User: A loop phenylalanine lies beside two helices in 5-carboxymethyl-2-hydroxymuconate isomerase from the Telluria group, at the site where a nanobody is modelled to bind.

The target sequence is: MPHLRIEYTGNLDGHVDMQALCNVLCRTLTQFQDETGNSVFPLTGTRVLAYPAPYAAVADGADDRAFLYLLLRIAPGRPQPLLDAVGKALLAQVDCALAPVTALRSIRATLQFDEGRPVYEGKWASA

The starting nanobody is: EVQLLESGGGEVQPGGSLRLSCAASGFTISTDAMSWYRQAPGKQREWVSVIFANGAKFYAESVKGRFTISRDNAKNTLYLQMSSLRAEDTAVYYCAKHADTEGDGGRIYWGQGTLVTVKP

This is the structural model for those sequences.
Amino acid sequence: MPHLRIEYTGNLDGHVDMQALCNVLCRTLTQFQDETGNSVFPLTGTRVLAYPAPYAAVADGADDRAFLYLLLRIAPGRPQPLLDAVGKALLAQVDCALAPVTALRSIRATLQFDEGRPVYEGKWASA
Amino acid sequence: EVQLLESGGGEVQPGGSLRLSCAASGFTISTDAMSWYRQAPGKQREWVSVIFANGAKFYAESVKGRFTISRDNAKNTLYLQMSSLRAEDTAVYYCAKHADTEGDGGRIYWGQGTLVTVKP
Repeated sequence: MPHLRIEYTGNLDGHVDMQALCNVLCRTLTQFQDETGNSVFPLTGTRVLAYPAPYAAVADGADDRAFLYLLLRIAPGRPQPLLDAVGKALLAQVDCALAPVTALRSIRATLQFDEGRPVYEGKWASA
Repeated sequence: EVQLLESGGGEVQPGGSLRLSCAASGFTISTDAMSWYRQAPGKQREWVSVIFANGAKFYAESVKGRFTISRDNAKNTLYLQMSSLRAEDTAVYYCAKHADTEGDGGRIYWGQGTLVTVKP
């Protein structure tokens, strides 16, 4: 953990390089340092996965509307100013990735953080 | 209208220093989070640093201990003091204003960028 899940409307396929977006969001998370200069997120626990919705409806549907929902799941205990900084850094990368298609259709994105301690967490690794 | 104008880029030798400036207009720089990003040739734009209204500052690992973000509220200007520059710091540097909490959300405001080249 952290785990960043991206759900997006399928009308973005072929117009947004989702792999590049996942790569830069993951690097943004792993590069992030707190006020004392320590890494905030573990390298081996950081992942970004993106999923096109097989079915979608967005608002009134006008102009073939598009939407991205980004949910970052993290363990509790990090201070709010740090979380705000992470959020702003991630959203700026979303802005960069979506900028080329904003002339073609109405696009909105929402980034939310979800803090929680899992009731159970098992880990498996090949090495 | 929000406008951001970066300056202070140029050529510098490894180990050298530069100070980048970002003159802001159309808003008061002290009321929002302000950030620096950079984009090396052929790479994606990446986050470098952020400063919040309350003065809190955060940095990417790649610039830790070498770069300092600051602002001058009287001049409405954001700064990035860069020292111990390396070849991998060569990039176009952009300042950014965040508007993620305004109304129904908003765009990130970007400047046009200033080129920093670290030469052998």

How do they meet?

Advisor: That residue is target Phe32, numbering sequentially along each chain, and binder Trp47 and Phe58 rest against it. The nanobody's framework and CDR loops also cover the target helix running from Pro81 to Cys96. All structures and binding effects here are computed, so experiments might tell a different story.

User: What happens with Phe58 to Tyr in CDR2 and His98 to Lys in CDR3?

Advisor: This step is predicted to diminish binding sharply. Phe58 originally fits between the target's Phe32 loop and Pro81, Leu82 and Ala85, while His98 touches target Lys88. The variant cannot be placed reliably. A crowded hydroxyl or repulsion between lysines could be responsible, but neither substitution is isolated.

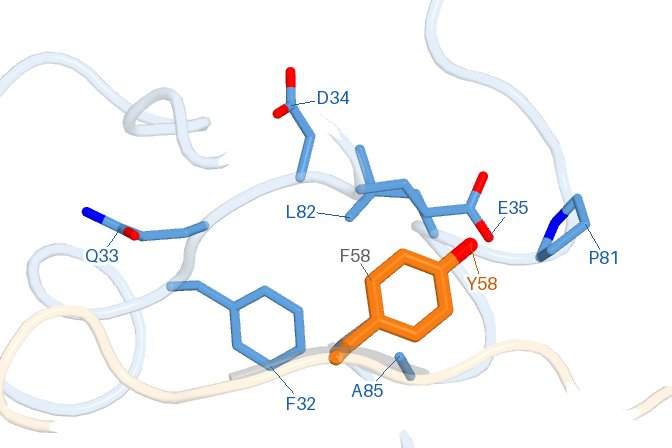
Phe58 to Tyr, overlaid on the earlier pose near target Phe32 and Leu82, with the old side chain gray, the new one orange and target residues blue. The close-ups each come from a single predicted structure, whose polar contacts are dashed; some don't hold up in repeat predictions, and the text doesn't count them.

User: What about Ala33 to Asp in CDR1, Phe52 to Leu in CDR2 and Ile108 to Val in CDR3?

Advisor: The combination is far superior by the score and becomes the parent sequence, on which further substitutions build. Asp33 keeps alanine's contact with target Lys88 and adds a salt bridge. Leu52 meets target Pro81 and Ala85, where phenylalanine met Asp84, Ala85 and Lys88. Val108 stays against target Ala92 and Asp95 but loses a backbone hydrogen bond. Binder Asp104 and Arg107 also lose their links to target Arg108 and Asp95, respectively. The new charge pair plausibly helps, though it cannot take sole credit.

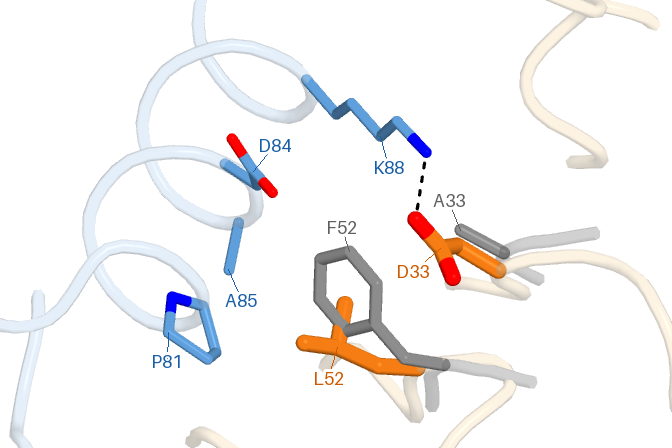
Phe52 to Leu and Ala33 to Asp, with target Pro81, Asp84, Ala85 and Lys88.

User: And Ala56 to Asp in CDR2?

Advisor: Predicted binding hardly moves, so the parent sequence stays. Alanine grazes target Glu35, aspartate grazes Pro81, and binder Leu52 slips off target Ala85. Position 56 seems too peripheral for this charge to matter.

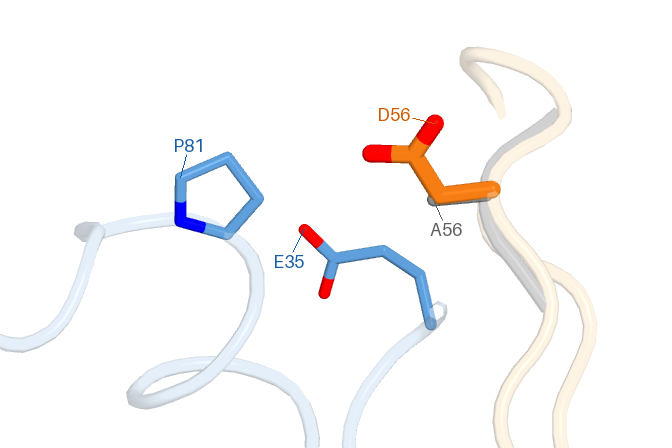
Ala56 to Asp, with target Glu35 and Pro81.

User: How about Phe58 to Val, with Thr101 to Ser and Val108 to Ile in CDR3?

Advisor: By the score, this is far inferior. Val58 still reaches target Phe32 and Ala85 but gives up Asp34, Glu35 and Leu82, and binder Tyr59 loses its backbone hydrogen bond to target Gln33. Residue 101 makes no lasting contact either way, while Ile108 trades contact with target Ala92 for a backbone hydrogen bond to Asp95. Valine may be too short to bridge loop and helix, though the other substitutions could contribute.

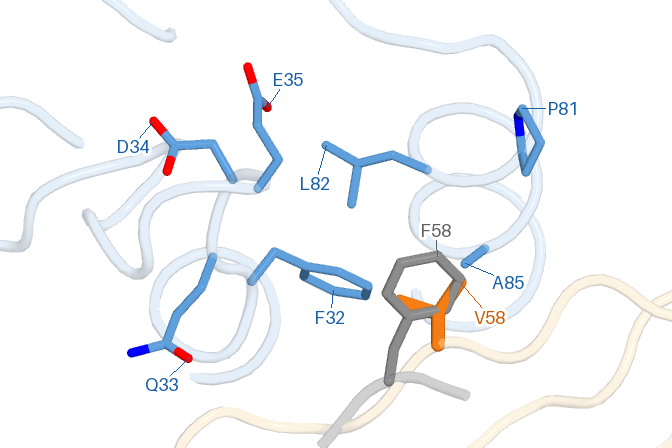
Phe58 to Val, with target Phe32, Asp34, Glu35, Leu82 and Ala85.

User: What does Val50 to Trp in CDR2 do?

Advisor: It is predicted to diminish binding greatly. Valine only brushes target Ala85, and with tryptophan no dependable arrangement emerges. A light contact need not mean there is room for a large ring.

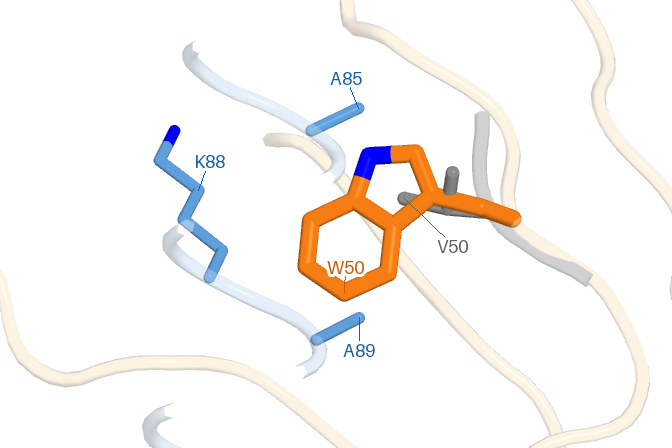
Val50 to Trp, with target Ala85, Lys88 and Ala89.

User: And Gly106 to Ala in CDR3?

Advisor: The result is about level with the parent sequence and is not kept. Glycine has no stable contact, whereas alanine skims target Leu91. Binder His98 gains contact with Leu91 and a hydrogen bond to the target's Lys88 backbone, without evident benefit.

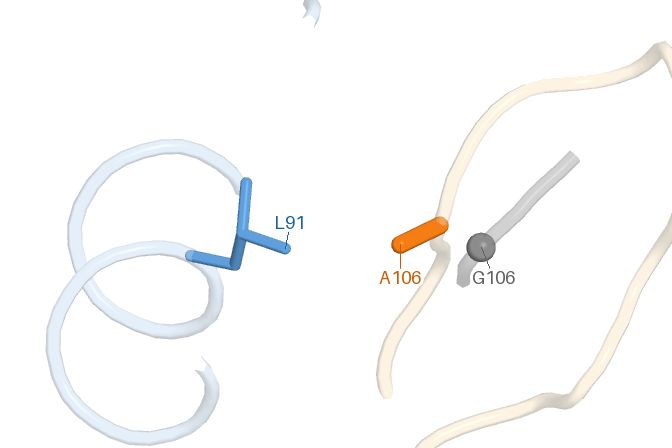
Gly106 to Ala, with target Leu91.

User: What comes of Asn54 to Ser in CDR2 with His98 to Val?

Advisor: Together they are predicted to boost binding, and both enter the parent sequence. Ser54 drops asparagine's faint contact with target Pro81, and Val98 lies against target Lys88 as histidine did. Valine may suit the lysine's hydrocarbon stem better, but the contacts neither explain the gain nor show which substitution supplies it.

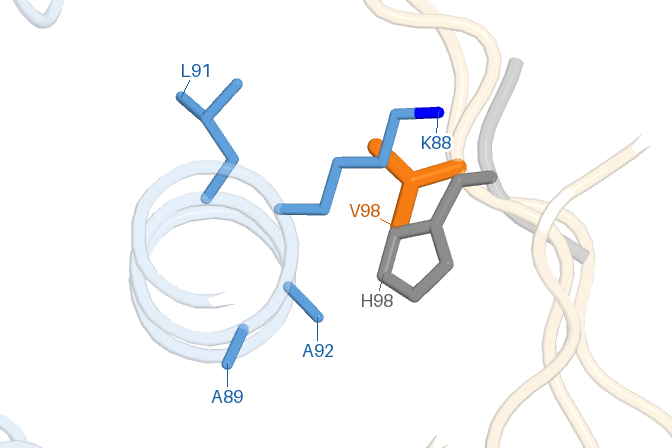
His98 to Val, with target Lys88, Ala89, Leu91 and Ala92.

User: How does Phe58 to Asn fare?

Advisor: It is far inferior by the score. The ring's contacts with target Phe32, Asp34, Glu35, Leu82 and Ala85 give way to a complex too uncertain to describe. A small polar amide probably cannot replace that broad nonpolar surface.

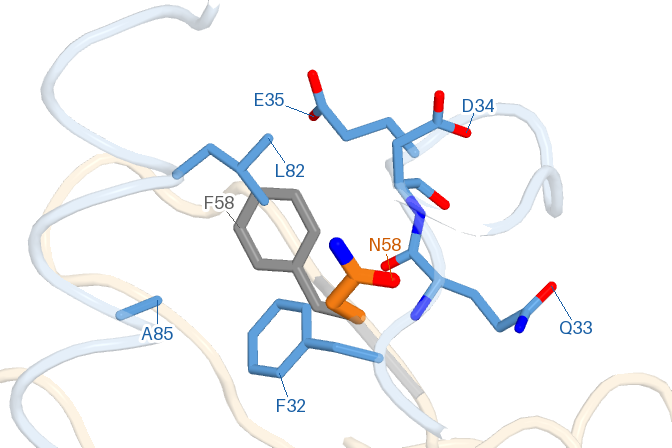
Phe58 to Asn, overlaid on the earlier pose near target Phe32, Asp34 and Leu82.

User: And Leu52 to Ile?

Advisor: This substitution is predicted to boost binding and is carried forward. Both isomers rest on target Pro81, while elsewhere binder Glu61 gains a hydrogen bond to target Gln31. Branching nearer the backbone may seat CDR2 more favorably, although the local contacts show no clear cause.

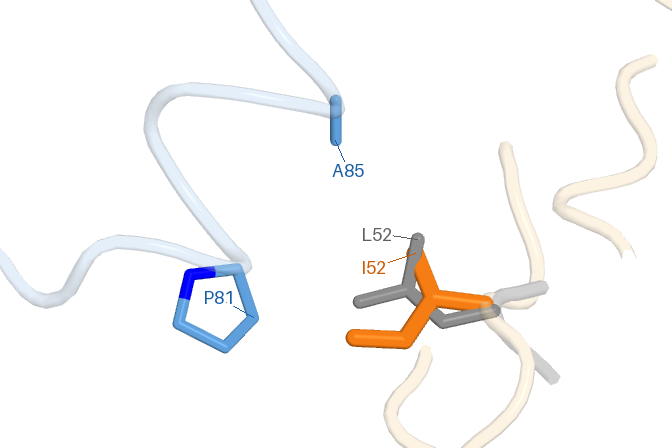
Leu52 to Ile, with target Pro81 and Ala85.

User: What about Phe58 to Asp?

Advisor: Binding is predicted to diminish steeply. Phenylalanine nestles against target Phe32, Asp34 and Leu82, whereas the variant has no trustworthy placement. A carboxylate would likely be costly to bury there, especially beside acidic Asp34.

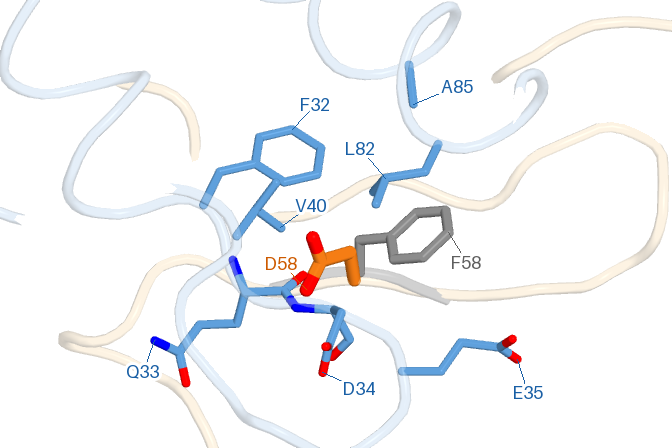
Phe58 to Asp, overlaid on the earlier pose near target Phe32, Asp34, Glu35 and Leu82.

User: What does Val108 to Ile do alone?

Advisor: It comes out inferior by the score, so valine stays. Both side chains touch target Ala92 and Asp95, but the new hydrogen bond from binder Glu61 to target Gln31 disappears. The extra carbon may subtly disturb the fit against the helix.

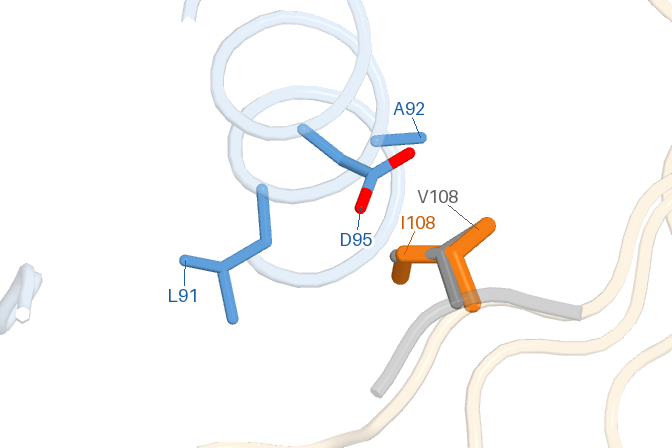
Val108 to Ile, with target Leu91, Ala92 and Asp95.

User: And Asp100 to Val in CDR3?

Advisor: This step leaves predicted binding essentially unchanged and is not adopted. Either residue leans on target Lys88, suggesting that this acid is dispensable. The same Glu61 hydrogen bond vanishes here too, so its loss alone is a poor explanation for the previous step.

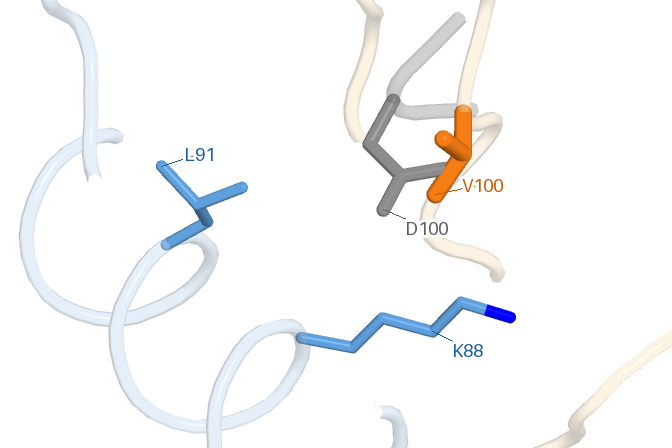
Asp100 to Val, with target Lys88 and Leu91.

User: How does Val50 to Trp fare in the current parent sequence?

Advisor: It is again far inferior by the score. Valine lightly touches target Phe32 and Ala85, whereas tryptophan lies against Lys88. Binder Tyr37 gains a hydrogen bond to the target's Ala89 backbone, while Glu61 loses one to target Gln31. With the same outcome in two backgrounds, excess bulk is a reasonable inference.

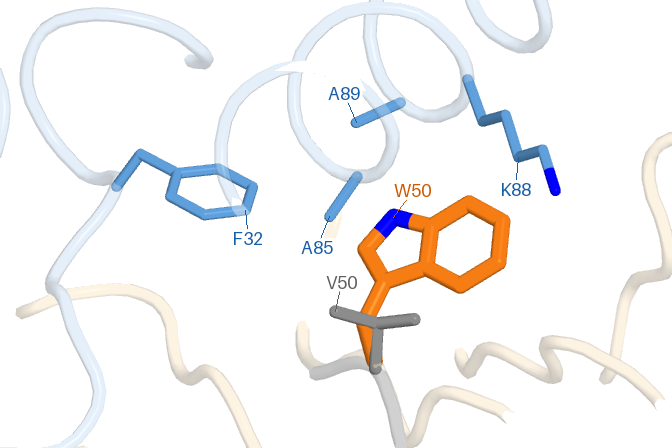
Val50 to Trp, with target Phe32, Ala85, Lys88 and Ala89.

User: What about Asp33 to Glu?

Advisor: The substitution is predicted to diminish binding. Glutamate still touches target Lys88 but loses aspartate's salt bridge, reaching Ala85 and approaching the like charge of Asp84. Binder Asp100 pairs with the lysine instead, apparently without compensating. Length seems to matter as well as charge.

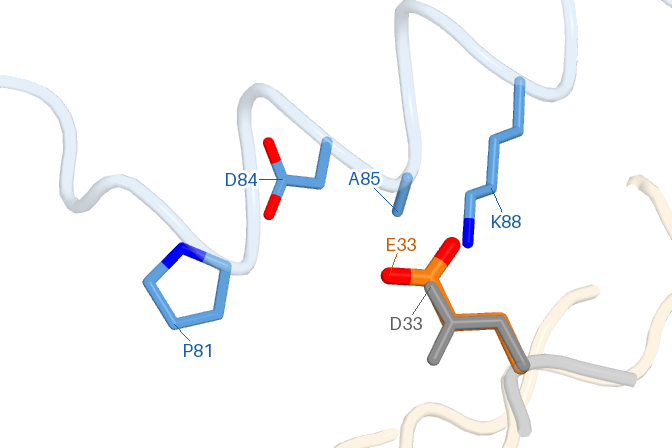
Asp33 to Glu, with target Asp84, Ala85 and Lys88.

User: And Lys57 to Thr with Phe58 to Met, both in CDR2?

Advisor: The pair roughly ties with the parent sequence, which is retained. Lys57 grazes target Glu35, and threonine grazes both Asp34 and Glu35. Met58 preserves the ring's contacts with target Phe32, Asp34 and Leu82 and adds Glu35. A long, flexible nonpolar chain therefore appears able to replace the ring, at least alongside Thr57.

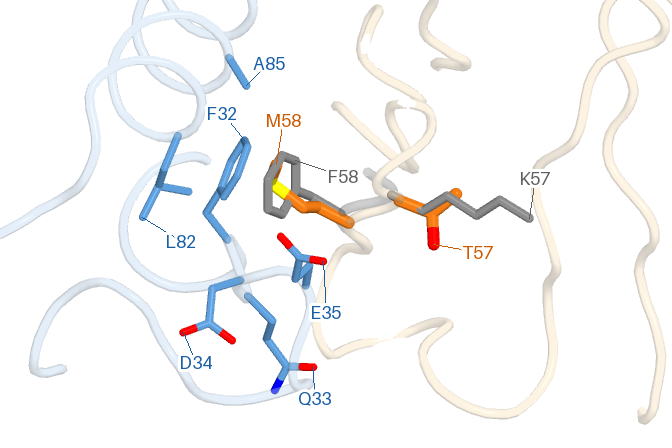
Phe58 to Met and Lys57 to Thr, with target Phe32, Asp34, Glu35 and Leu82.

User: What follows from Asp33 to Gln, Tyr59 to His and Val98 to Trp, one in each CDR?

Advisor: The score marks this variant as inferior. The binder's new Gln33 touches target Ala85 and Lys88 but cannot form the salt bridge. His59 keeps tyrosine's backbone hydrogen bond to the target's own Gln33, and Trp98 meets target Lys88 and Leu91 as valine does. The missing charge is the likeliest cause, though it is not isolated.

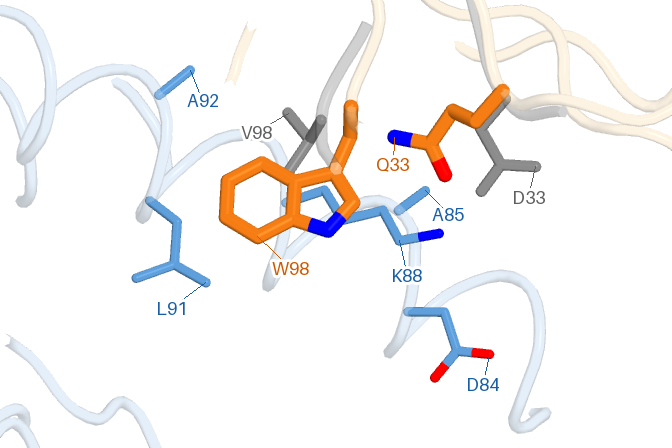
Asp33 to Gln and Val98 to Trp, with target Ala85, Lys88 and Leu91.

User: And Asp33 to Ala?

Advisor: This reversion is predicted to diminish binding. Alanine scarcely reaches target Lys88, and its salt bridge with residue 33 is gone, although binder Asp100 again forms one. As a single substitution, it supports a contribution from Asp33 itself.

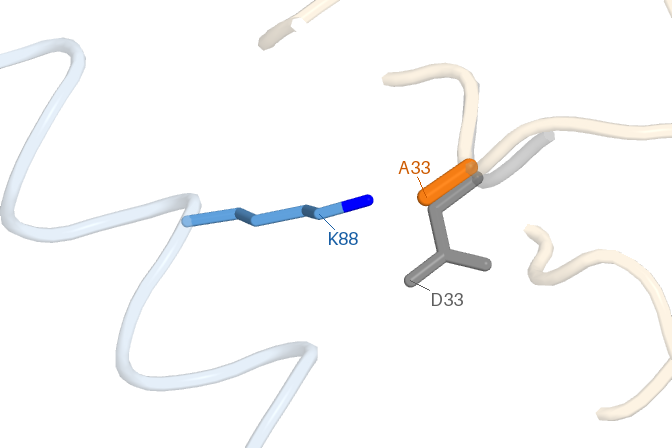
Asp33 to Ala, with target Lys88.

User: Which design is best overall?

Advisor: It is the parent sequence carrying Ala33 to Asp, Phe52 to Ile, Asn54 to Ser, His98 to Val and Ile108 to Val. It is far superior to the start by the score, with a confidently predicted interface.

Its sequence is: EVQLLESGGGEVQPGGSLRLSCAASGFTISTDDMSWYRQAPGKQREWVSVIIASGAKFYAESVKGRFTISRDNAKNTLYLQMSSLRAEDTAVYYCAKVADTEGDGGRVYWGQGTLVTVKP

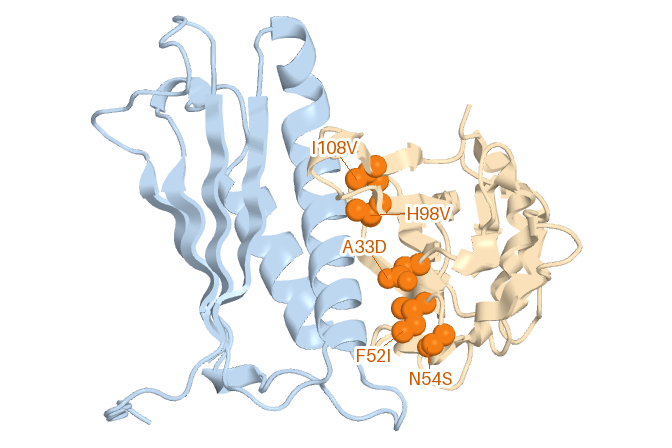
The whole final complex, with the target pale blue, the binder pale orange and side chains that differ from the start as orange spheres.

User: What does this target want from a binder?

Advisor: The predictions favor a sizeable nonpolar residue at binder position 58, phenylalanine or perhaps methionine, against target Phe32 and Leu82. They also favor a short acid at 33 paired with target Lys88. Compact branched residues suit the helix: Ile52 on target Pro81, Val108 on Ala92 and Asp95 and, less certainly, Val98 on Lys88 and Leu91.

The framework supplies further modelled contacts, untested by substitution: Trp47 on target Phe32, Trp110 on Ala92 and Cys96, Glu46 paired with Arg27, and Glu61 and Ser62 hydrogen-bonded to Gln31.

The predictions argue against small polar or acidic residues at binder position 58, tryptophan at 50, isoleucine at 108, and lengthening or neutralizing the acid at 33.